Researcher: A catalytic cysteine sits in a loop of our target, the thiosulfate sulfurtransferase GlpE from Proteus mirabilis, and a 92-residue minibinder is designed against that site.

The target sequence is: MDSFQFLSVEQAYQFWVSQSAILVDVRDPQSYRLGHATGAFHLTNDTLNQFLQDADFDVPVMVMCYHGHSSQGAAQYLVNMGFETVYSINGGFEAWLREFPQAITSLQ

The starting binder is: QDPRRPVPGETPEEKKKRTLAGYLELLEEAEDGIDNDEVDDLLDELEKADPELYEFLQEMANPFFGLSAVSPEEFAADREKAIAAVRELLAQ

Folding the sequences together gives this model.
């Protein structure tokens, strides 16, 4: 019934700079540890219940995967859980790494 | 061969069949979830080959397998529905 929205990586970056949405990363633990958008919450099966318990469902959520495809399903899941506004980020971490390398936390 | 890697010289139809077969394999091997990164890679290839089928499968693909708060029974039921759908697509 309700659906997630698509978001460009440029718009996601603007929300990230202004802190107007929560950024979550749904990639594998190894991928997240090797590099992720700075401040992204790692949303996994292990963190999902805590995320839902702590959530303000009126705060927008932006969902990032690597290419921007599997994040769509994760975004729809969050809409179904009651989040008012959920985005899937087109181009995912691949696009973020390409466009905004200064906004990445990585293991070195 | 890894179904996520492009095959040199493949046609769009060959790429579609490869990615669907790879996705079916992920579903058939799944026990308590499915790997979001592998699904993401396969869907990236499918979108390049057949954007309309990609959109259809996105509506049916359930990444909840990777963010599973559902019971084992619900996961198994969702998996069975997805397997049947992909097999039907491959048979066309």
């Amino acid at each position: 019934m309700d659906s997630f929205q698509f978001l460009s990586v440029e718009q996601a970056y603007q929300f990230w700079v202004s802190q107007s949405a929560i950024l979550v990363d749904v990639r594998d633990p190894q991928s997240y540890r090797l590099g992720h958008a700075t401040g992204a919450f790692h949303l996994t099966n292990d963190t999902l219940n805590q995320f839902l318990q702590d959530a303000d469902f009126d705060v927008p959520v932006m969902v990032m995967c690597y290419h921007g495809h599997s994040s769509q399903g994760a975004a729809q899941y969050l809409v179904n859980m009651g989040f008012e506004t959920v985005y899937s980020i087109n181009g995912g971490f691949e696009a973020w790494l390409r466009e905004f390398p200064q906004a990445i936390t990585s293991l070195q | 061969q890894d179904p996520r890697r492009p095959v040199p010289g493949e046609t769009p139809e060959e790429k579609k069949k490869r990615t669907l077969a790879g996705y079916l394999e992920l579903l058939e091997e799944a026990e308590d979830g499915i790997d979001n990164d592998e699904v993401d890679d396969l869907l990236d290839e499918l979108e390049k080959a057949d954007p309309e089928l990609y959109e259809f499968l996105q509506e049916m693909a359930n990444p909840f397998f990777g963010l599973s708060a559902v019971s084992p029974e619900e996961f198994a039921a969702d998996r069975e529905k997805a397997i049947a759908a992909v097999r039907e697509l491959l048979a066309q």

Modeller: None of these binders has been made or tested, so every structure and outcome is a prediction. Each mutant is compared with the template, meaning the best design so far.

Researcher: N36Q/D40E lengthens two side chains in binder helix 2. Asn36 hydrogen-bonds through its backbone to target Ser70, while Asp40 rests against target Cys65 and bonds to the backbone of His67, His69 and Ser70. Is this a stronger or a weaker candidate?

Modeller: Much weaker, the prediction suggests, with no reliable binding pose. A short carboxylate may fit that target loop best, though the two changes cannot be separated.

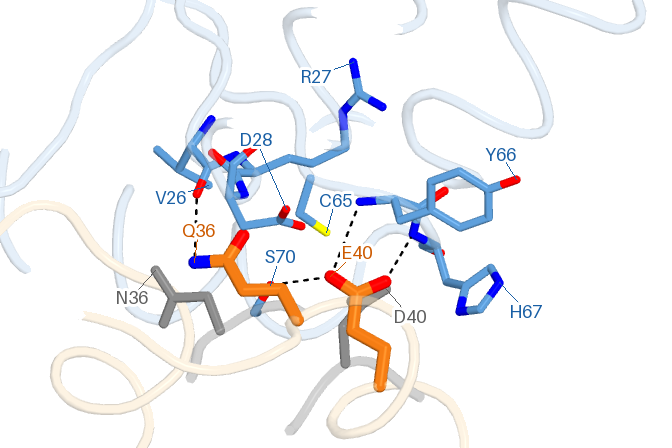
D40E and N36Q are shown near target Asp28, Cys65 and Ser70, with old side chains gray, new ones orange and target residues blue. Only one of the repeated predictions is pictured each time, with dashes for its possible hydrogen bonds; the description keeps to bonds found in a majority of the models.

Researcher: Binder Asp37 lies against target Arg27 and bonds to Ser31 and the Asp28 backbone. Binder Ala85, in helix 4, has no steady contact. True or false: D37N/A85L would boost affinity.

Modeller: False; predicted affinity goes down. The binder shifts, Asn37 meets target Tyr66 instead, and Leu85 stays off the interface. Losing the aspartate's hydrogen bonds is a likely cause.

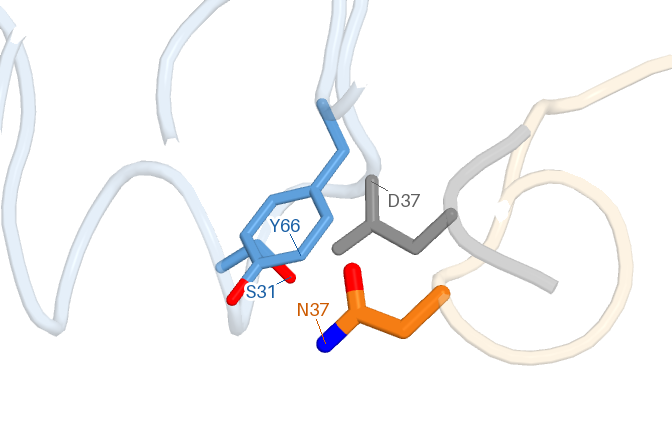
D37N is shown with target Ser31 and Tyr66, the old binder overlaid on the new pose.

Researcher: N36Q/P63L/F64V alters Asn36, with its bond to target Ser70, and a binder loop where Pro63 grazes target Gly73 and Phe64 leans on target Tyr77. How would you characterise the effect?

Modeller: Unfavourable: modelled binding suffers, and no dependable pose emerges. Valine may be too short to reach target Tyr77, but any of the changes could contribute.

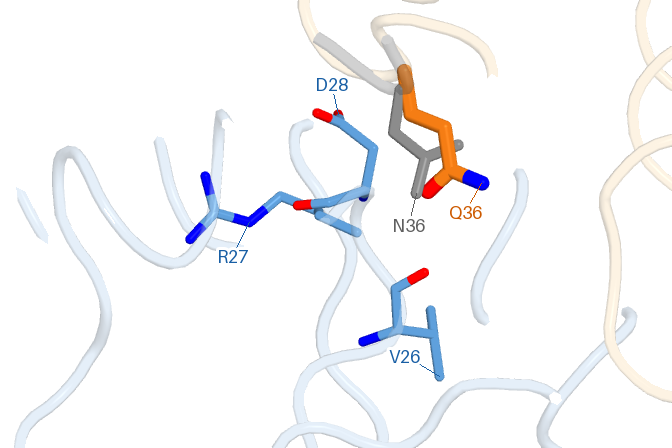
N36Q is shown with target Val26, Arg27 and Asp28, the old binder overlaid on the new pose.

Researcher: In binder helix 2, Leu43 touches target His69, while Asp44 bonds to that histidine and touches target His67. Does L43M/D44T make a stronger or a weaker candidate?

Modeller: Far weaker, by prediction, and its placement is uncertain. Threonine probably cannot replace a carboxylate beside the histidines, although the methionine may also matter.

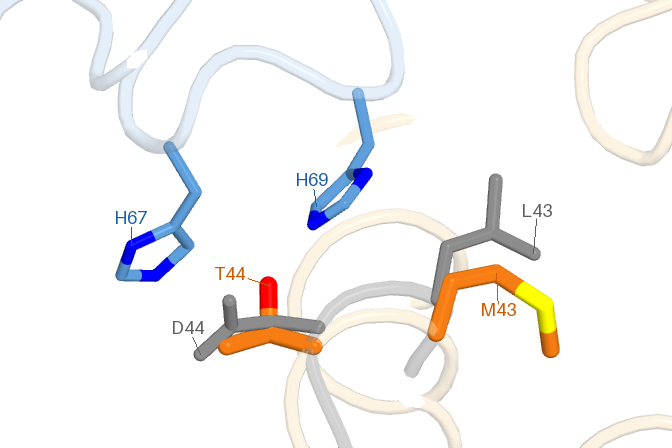
D44T and L43M appear beside target His67 and His69.

Researcher: N36W/G66N replaces Asn36, by target Ser70, and the binder's loop residue Gly66, which brushes target Asn45. True or false: affinity would rise.

Modeller: False; computed affinity stays about level, so the template is unchanged. In a shifted pose, Trp36 only skims target Ser70 and Asn66 has no steady partner. Binder Glu47 gains target His69 while binder Asp40 loses Cys65, so gains and losses may cancel.

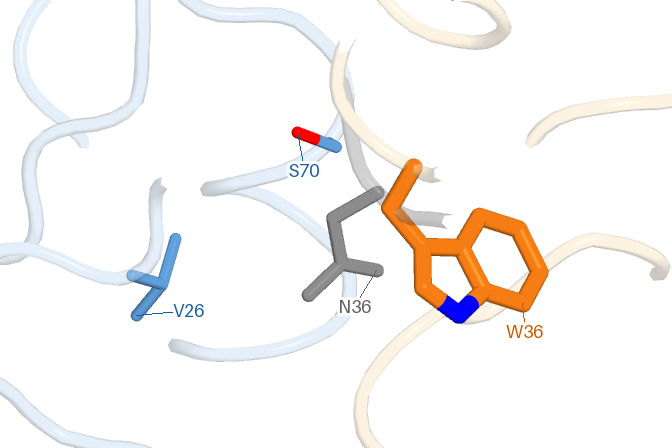
N36W appears beside target Val26 and Ser70.

Researcher: Characterise N36Q/F64L, which replaces the binder residues contacting target Ser70 and Tyr77, respectively.

Modeller: Strongly unfavourable: predicted binding suffers, with no trustworthy pose. Losing the aromatic ring may hurt. Glutamine is also suspect, but hardly for bulk alone, since the mutant with tryptophan there holds level.

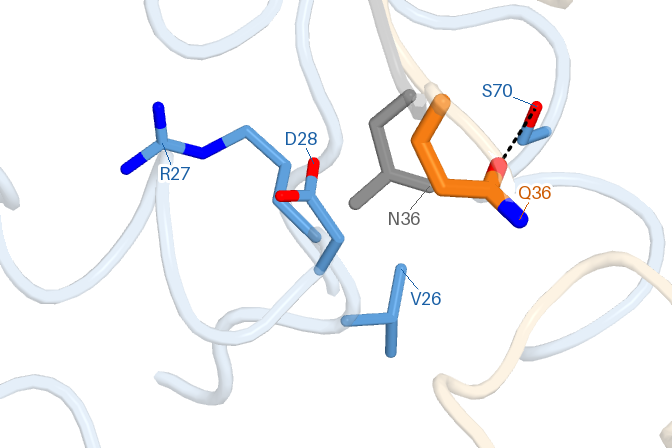
N36Q is shown with target Val26, Asp28 and Ser70, the old binder overlaid on the new pose.

Researcher: N36D/S71P makes Asn36, backbone-bonded to target Ser70, acidic, and puts proline at a binder loop position with no steady contact. Stronger or weaker?

Modeller: Stronger, the prediction says, and this becomes the template. Asp36 touches target Val26, bonds to Ser70 and uses its backbone to bond to Asp28. Binder Leu67 also reaches Val26. The added bonding plausibly helps, though Pro71, still without a steady partner, might stiffen its loop.

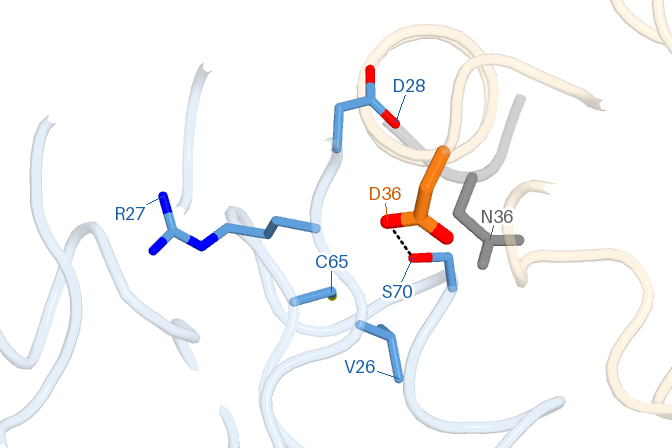
N36D appears among target Val26, Asp28, Cys65 and Ser70.

Researcher: In the binder's loops, Asp35 sits near the like-charged target Asp28, and Phe64 meets target Tyr77. True or false: D35P/F64L would boost affinity.

Modeller: False; expected affinity drops sharply, and the pose is unresolved. Any relief of repulsion is perhaps outweighed by proline's backbone constraint or the missing ring.

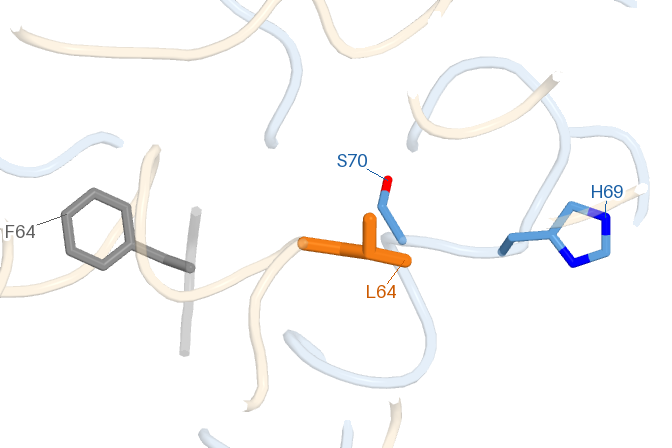
F64L is shown with target His69 and Ser70, the old binder overlaid on the new pose.

Researcher: What is the effect of N62H/F64Y? In that binder loop, Asn62 just reaches target Gly73, and Phe64 rests on target Tyr77.

Modeller: Unfavourable: computed binding suffers. The pose moves and neither new residue keeps a steady contact. Binder Asp40 and Gln58 gain hydrogen bonds, but these apparently cannot repay the lost packing, including that at target Val26 and Cys65.

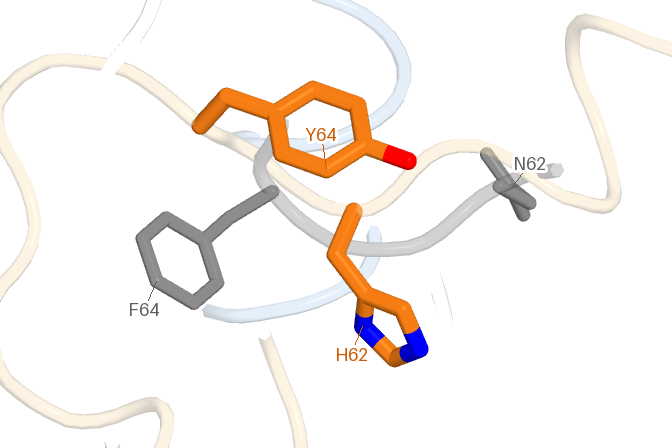
N62H and F64Y are shown with the old binder overlaid on the new pose and no target residue near enough to draw.

Researcher: Binder Asp36 contacts target Val26, Asp28 and Ser70, and binder Asp40 holds the loop following Cys65. Is D36Q/D40E a stronger or a weaker candidate?

Modeller: Much weaker in the model, with no convincing pose. Lengthening both aspartates, and neutralising one, probably disrupts the bonds around target Ser70.

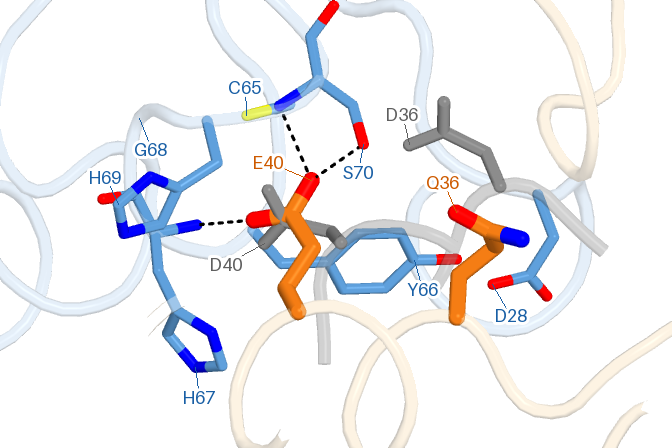
D40E and D36Q appear with target Asp28 and the stretch from Cys65 to Ser70.

Researcher: D37N/A85R changes Asp37, which touches target Asp28 and bonds to Ser31, along with the noncontacting Ala85. True or false: affinity would improve.

Modeller: False; predicted affinity falls steeply, and no pose is well defined. Asn37 is again suspect, but the loss is larger than with D37N/A85L, so Arg85 or the different template may contribute.

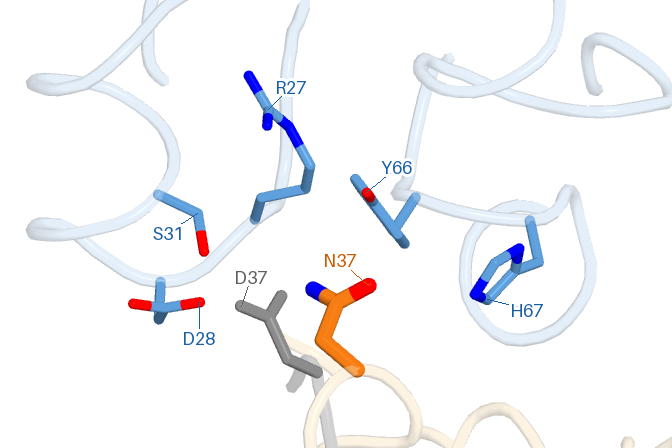
D37N appears among target Arg27, Asp28, Ser31 and Tyr66.

Researcher: Characterise D36Q/Y54A/A69V. Asp36 bonds to target Asp28 and Ser70, Tyr54 in binder helix 3 bonds to target His69 and Gln72, and the binder's loop residue Ala69 grazes target Asn45.

Modeller: Very unfavourable: modelled binding suffers, leaving no reliable placement. Removing hydrogen-bonding groups from two helices may explain it, and valine's own effect cannot be read.

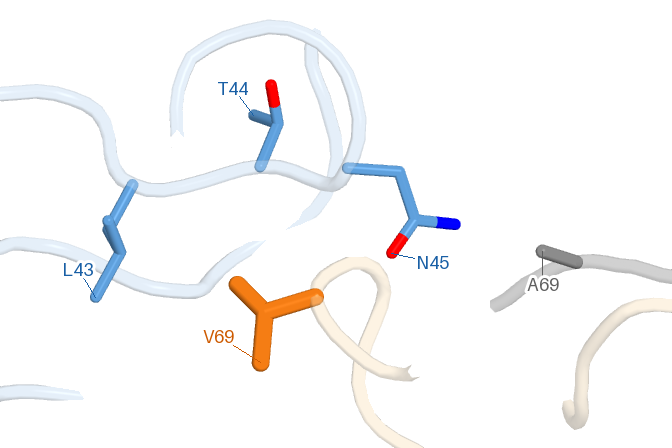
A69V is shown with target Leu43, Thr44 and Asn45, the old binder overlaid on the new pose.

Researcher: M60E/A69I changes Met60, in helix 3 without steady contact, and Ala69, lightly touching target Asn45. Stronger or weaker?

Modeller: Far stronger, by prediction, and it becomes the template. Ile69 nestles against target Val26, Leu43, Thr44, Ala74 and Tyr77, while binder Leu67 gives up Val26 and Ala74. Binder Asp37 and Asp40 add hydrogen bonds. Filling that largely hydrophobic patch is the likeliest reason, since Glu60 has no steady contact, but neither change appears alone.

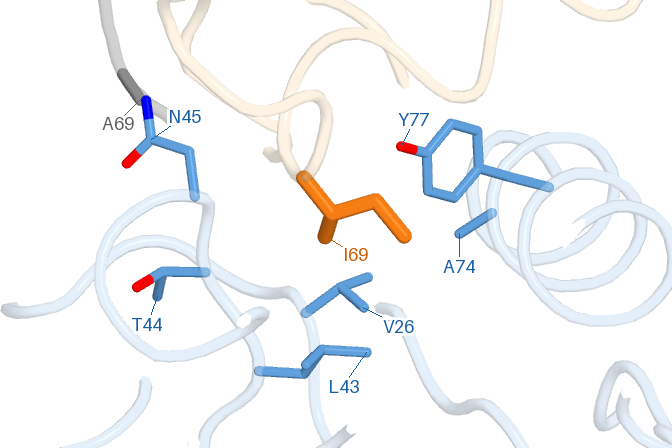
A69I is shown with target Val26, Leu43, Thr44, Ala74 and Tyr77, the old binder overlaid on the new pose.

Researcher: Binder Asp37 bonds to target Asp28 and Ser31, and binder Asp40 to target His67, His69 and Ser70. True or false: D37H/D40E would boost affinity.

Modeller: False; computed affinity goes far down. Glu40 still bonds to the target loop, but the pose shifts, His37 moves to target Tyr66, and binder Asp36 loses Val26 and Asp28. The larger side chains seem to pull helix 2 out of register.

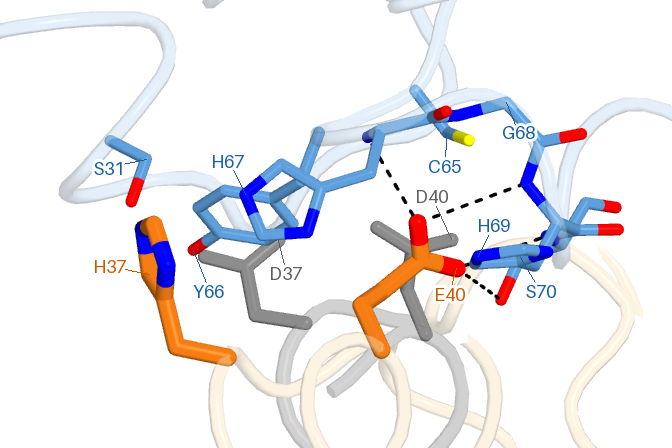
D40E and D37H appear with target Ser31 and the stretch from Cys65 to Ser70.

Researcher: How does D37N/Y54E affect binding? Asp37 holds target Asp28 and Ser31, while Tyr54 lies against target His69 and bonds to it and Gln72.

Modeller: Very unfavourably: predicted binding suffers, with no credible pose. Both anchors are probably weakened, as asparagine alters the hydrogen-bonding pattern and glutamate lacks tyrosine's ring and reach.

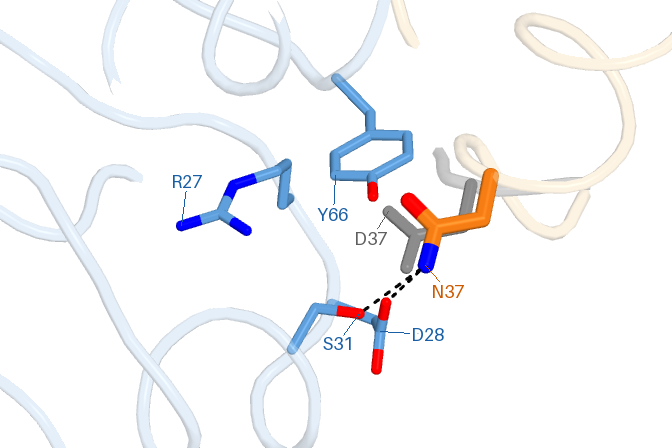
D37N appears beside target Arg27, Asp28, Ser31 and Tyr66.

Researcher: In Y23F/D35K/A85I, Asp35 lies against the like-charged target Asp28, while Tyr23 in helix 1 and Ala85 have no steady contacts. Is this candidate stronger or weaker?

Modeller: Stronger, the model suggests, so it becomes the template. Lys35 rests against target Asp28, and binder Phe65 gains target Gln76 and Tyr77. Swapping repulsion for attraction plausibly helps. Phe23 and Ile85 remain off the interface but could act through the fold.

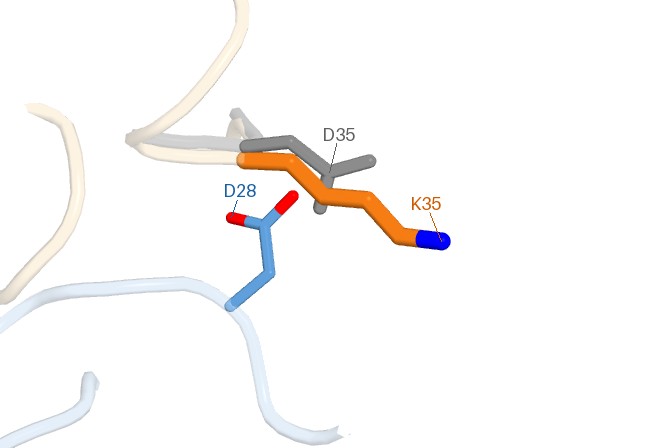
D35K appears beside target Asp28.

Researcher: D37Q/D40N/D44E replaces the binder aspartates that bond, respectively, to target Asp28 and Ser31, the loop following Cys65, and His69. True or false: affinity would rise.

Modeller: False; expected affinity goes down. Asn40 keeps bonding to the loop, but Gln37 trades its bonds for contact with target Tyr66, and Glu44 touches His69 without bonding. Binder Lys35 also leaves Asp28. These losses probably outweigh new contacts from binder Asp36 and Leu67.

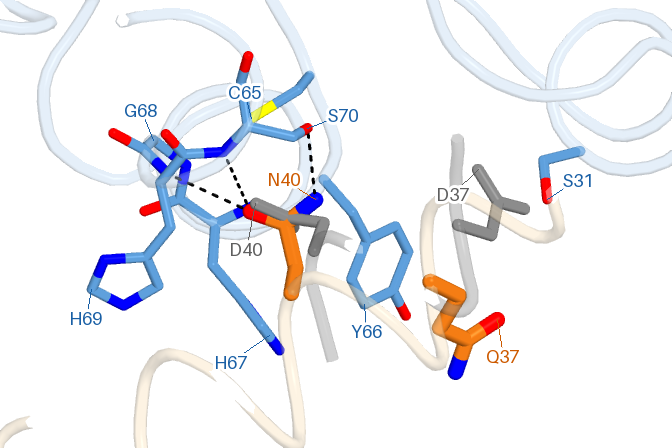
D40N and D37Q appear with target Ser31 and the stretch from Cys65 to Ser70.

Researcher: Which design is best overall?

Modeller: The template carrying N36D/S71P, M60E/A69I and Y23F/D35K/A85I. It is predicted to bind far better than the starting binder, with a confidently modelled interface.

Its sequence is: QDPRRPVPGETPEEKKKRTLAGFLELLEEAEDGIKDDEVDDLLDELEKADPELYEFLQEEANPFFGLSIVPPEEFAADREKAIAIVRELLAQ

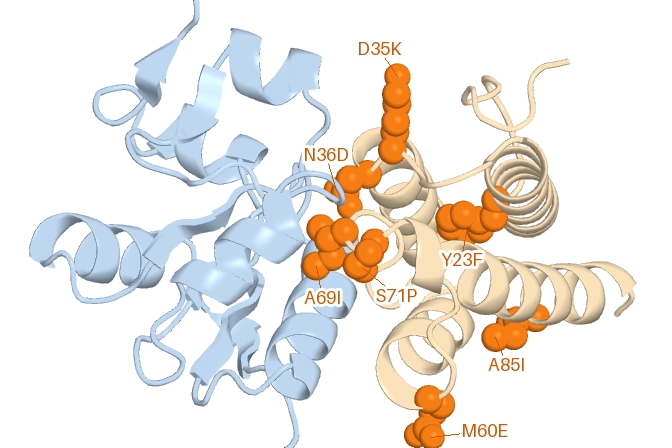
The whole final complex shows the target in pale blue and the binder in pale orange, with side chains that differ from the start as orange spheres.

Researcher: What does this target want from a binder?

Modeller: The predictions favour short carboxylates along binder helix 2: Asp36 at target Ser70, Asp37 at Ser31 and the Asp28 backbone, Asp40 in the loop following Cys65, and Asp44 at His69. Binder Tyr54 and Gln58 add hydrogen bonds to target His69 and Gln72. They also favour a hydrophobic isoleucine at binder position 69, against the patch around target Val26 and Tyr77, and a positive lysine at binder position 35, beside target Asp28.

They disfavour mutants that replace binder Asp37, Asp40, Asp44, Tyr54 or Phe64, or put glutamine at position 36. Because the changes always come in groups, each single-position preference is an inference, but even conservative substitutions of those aspartates look best avoided.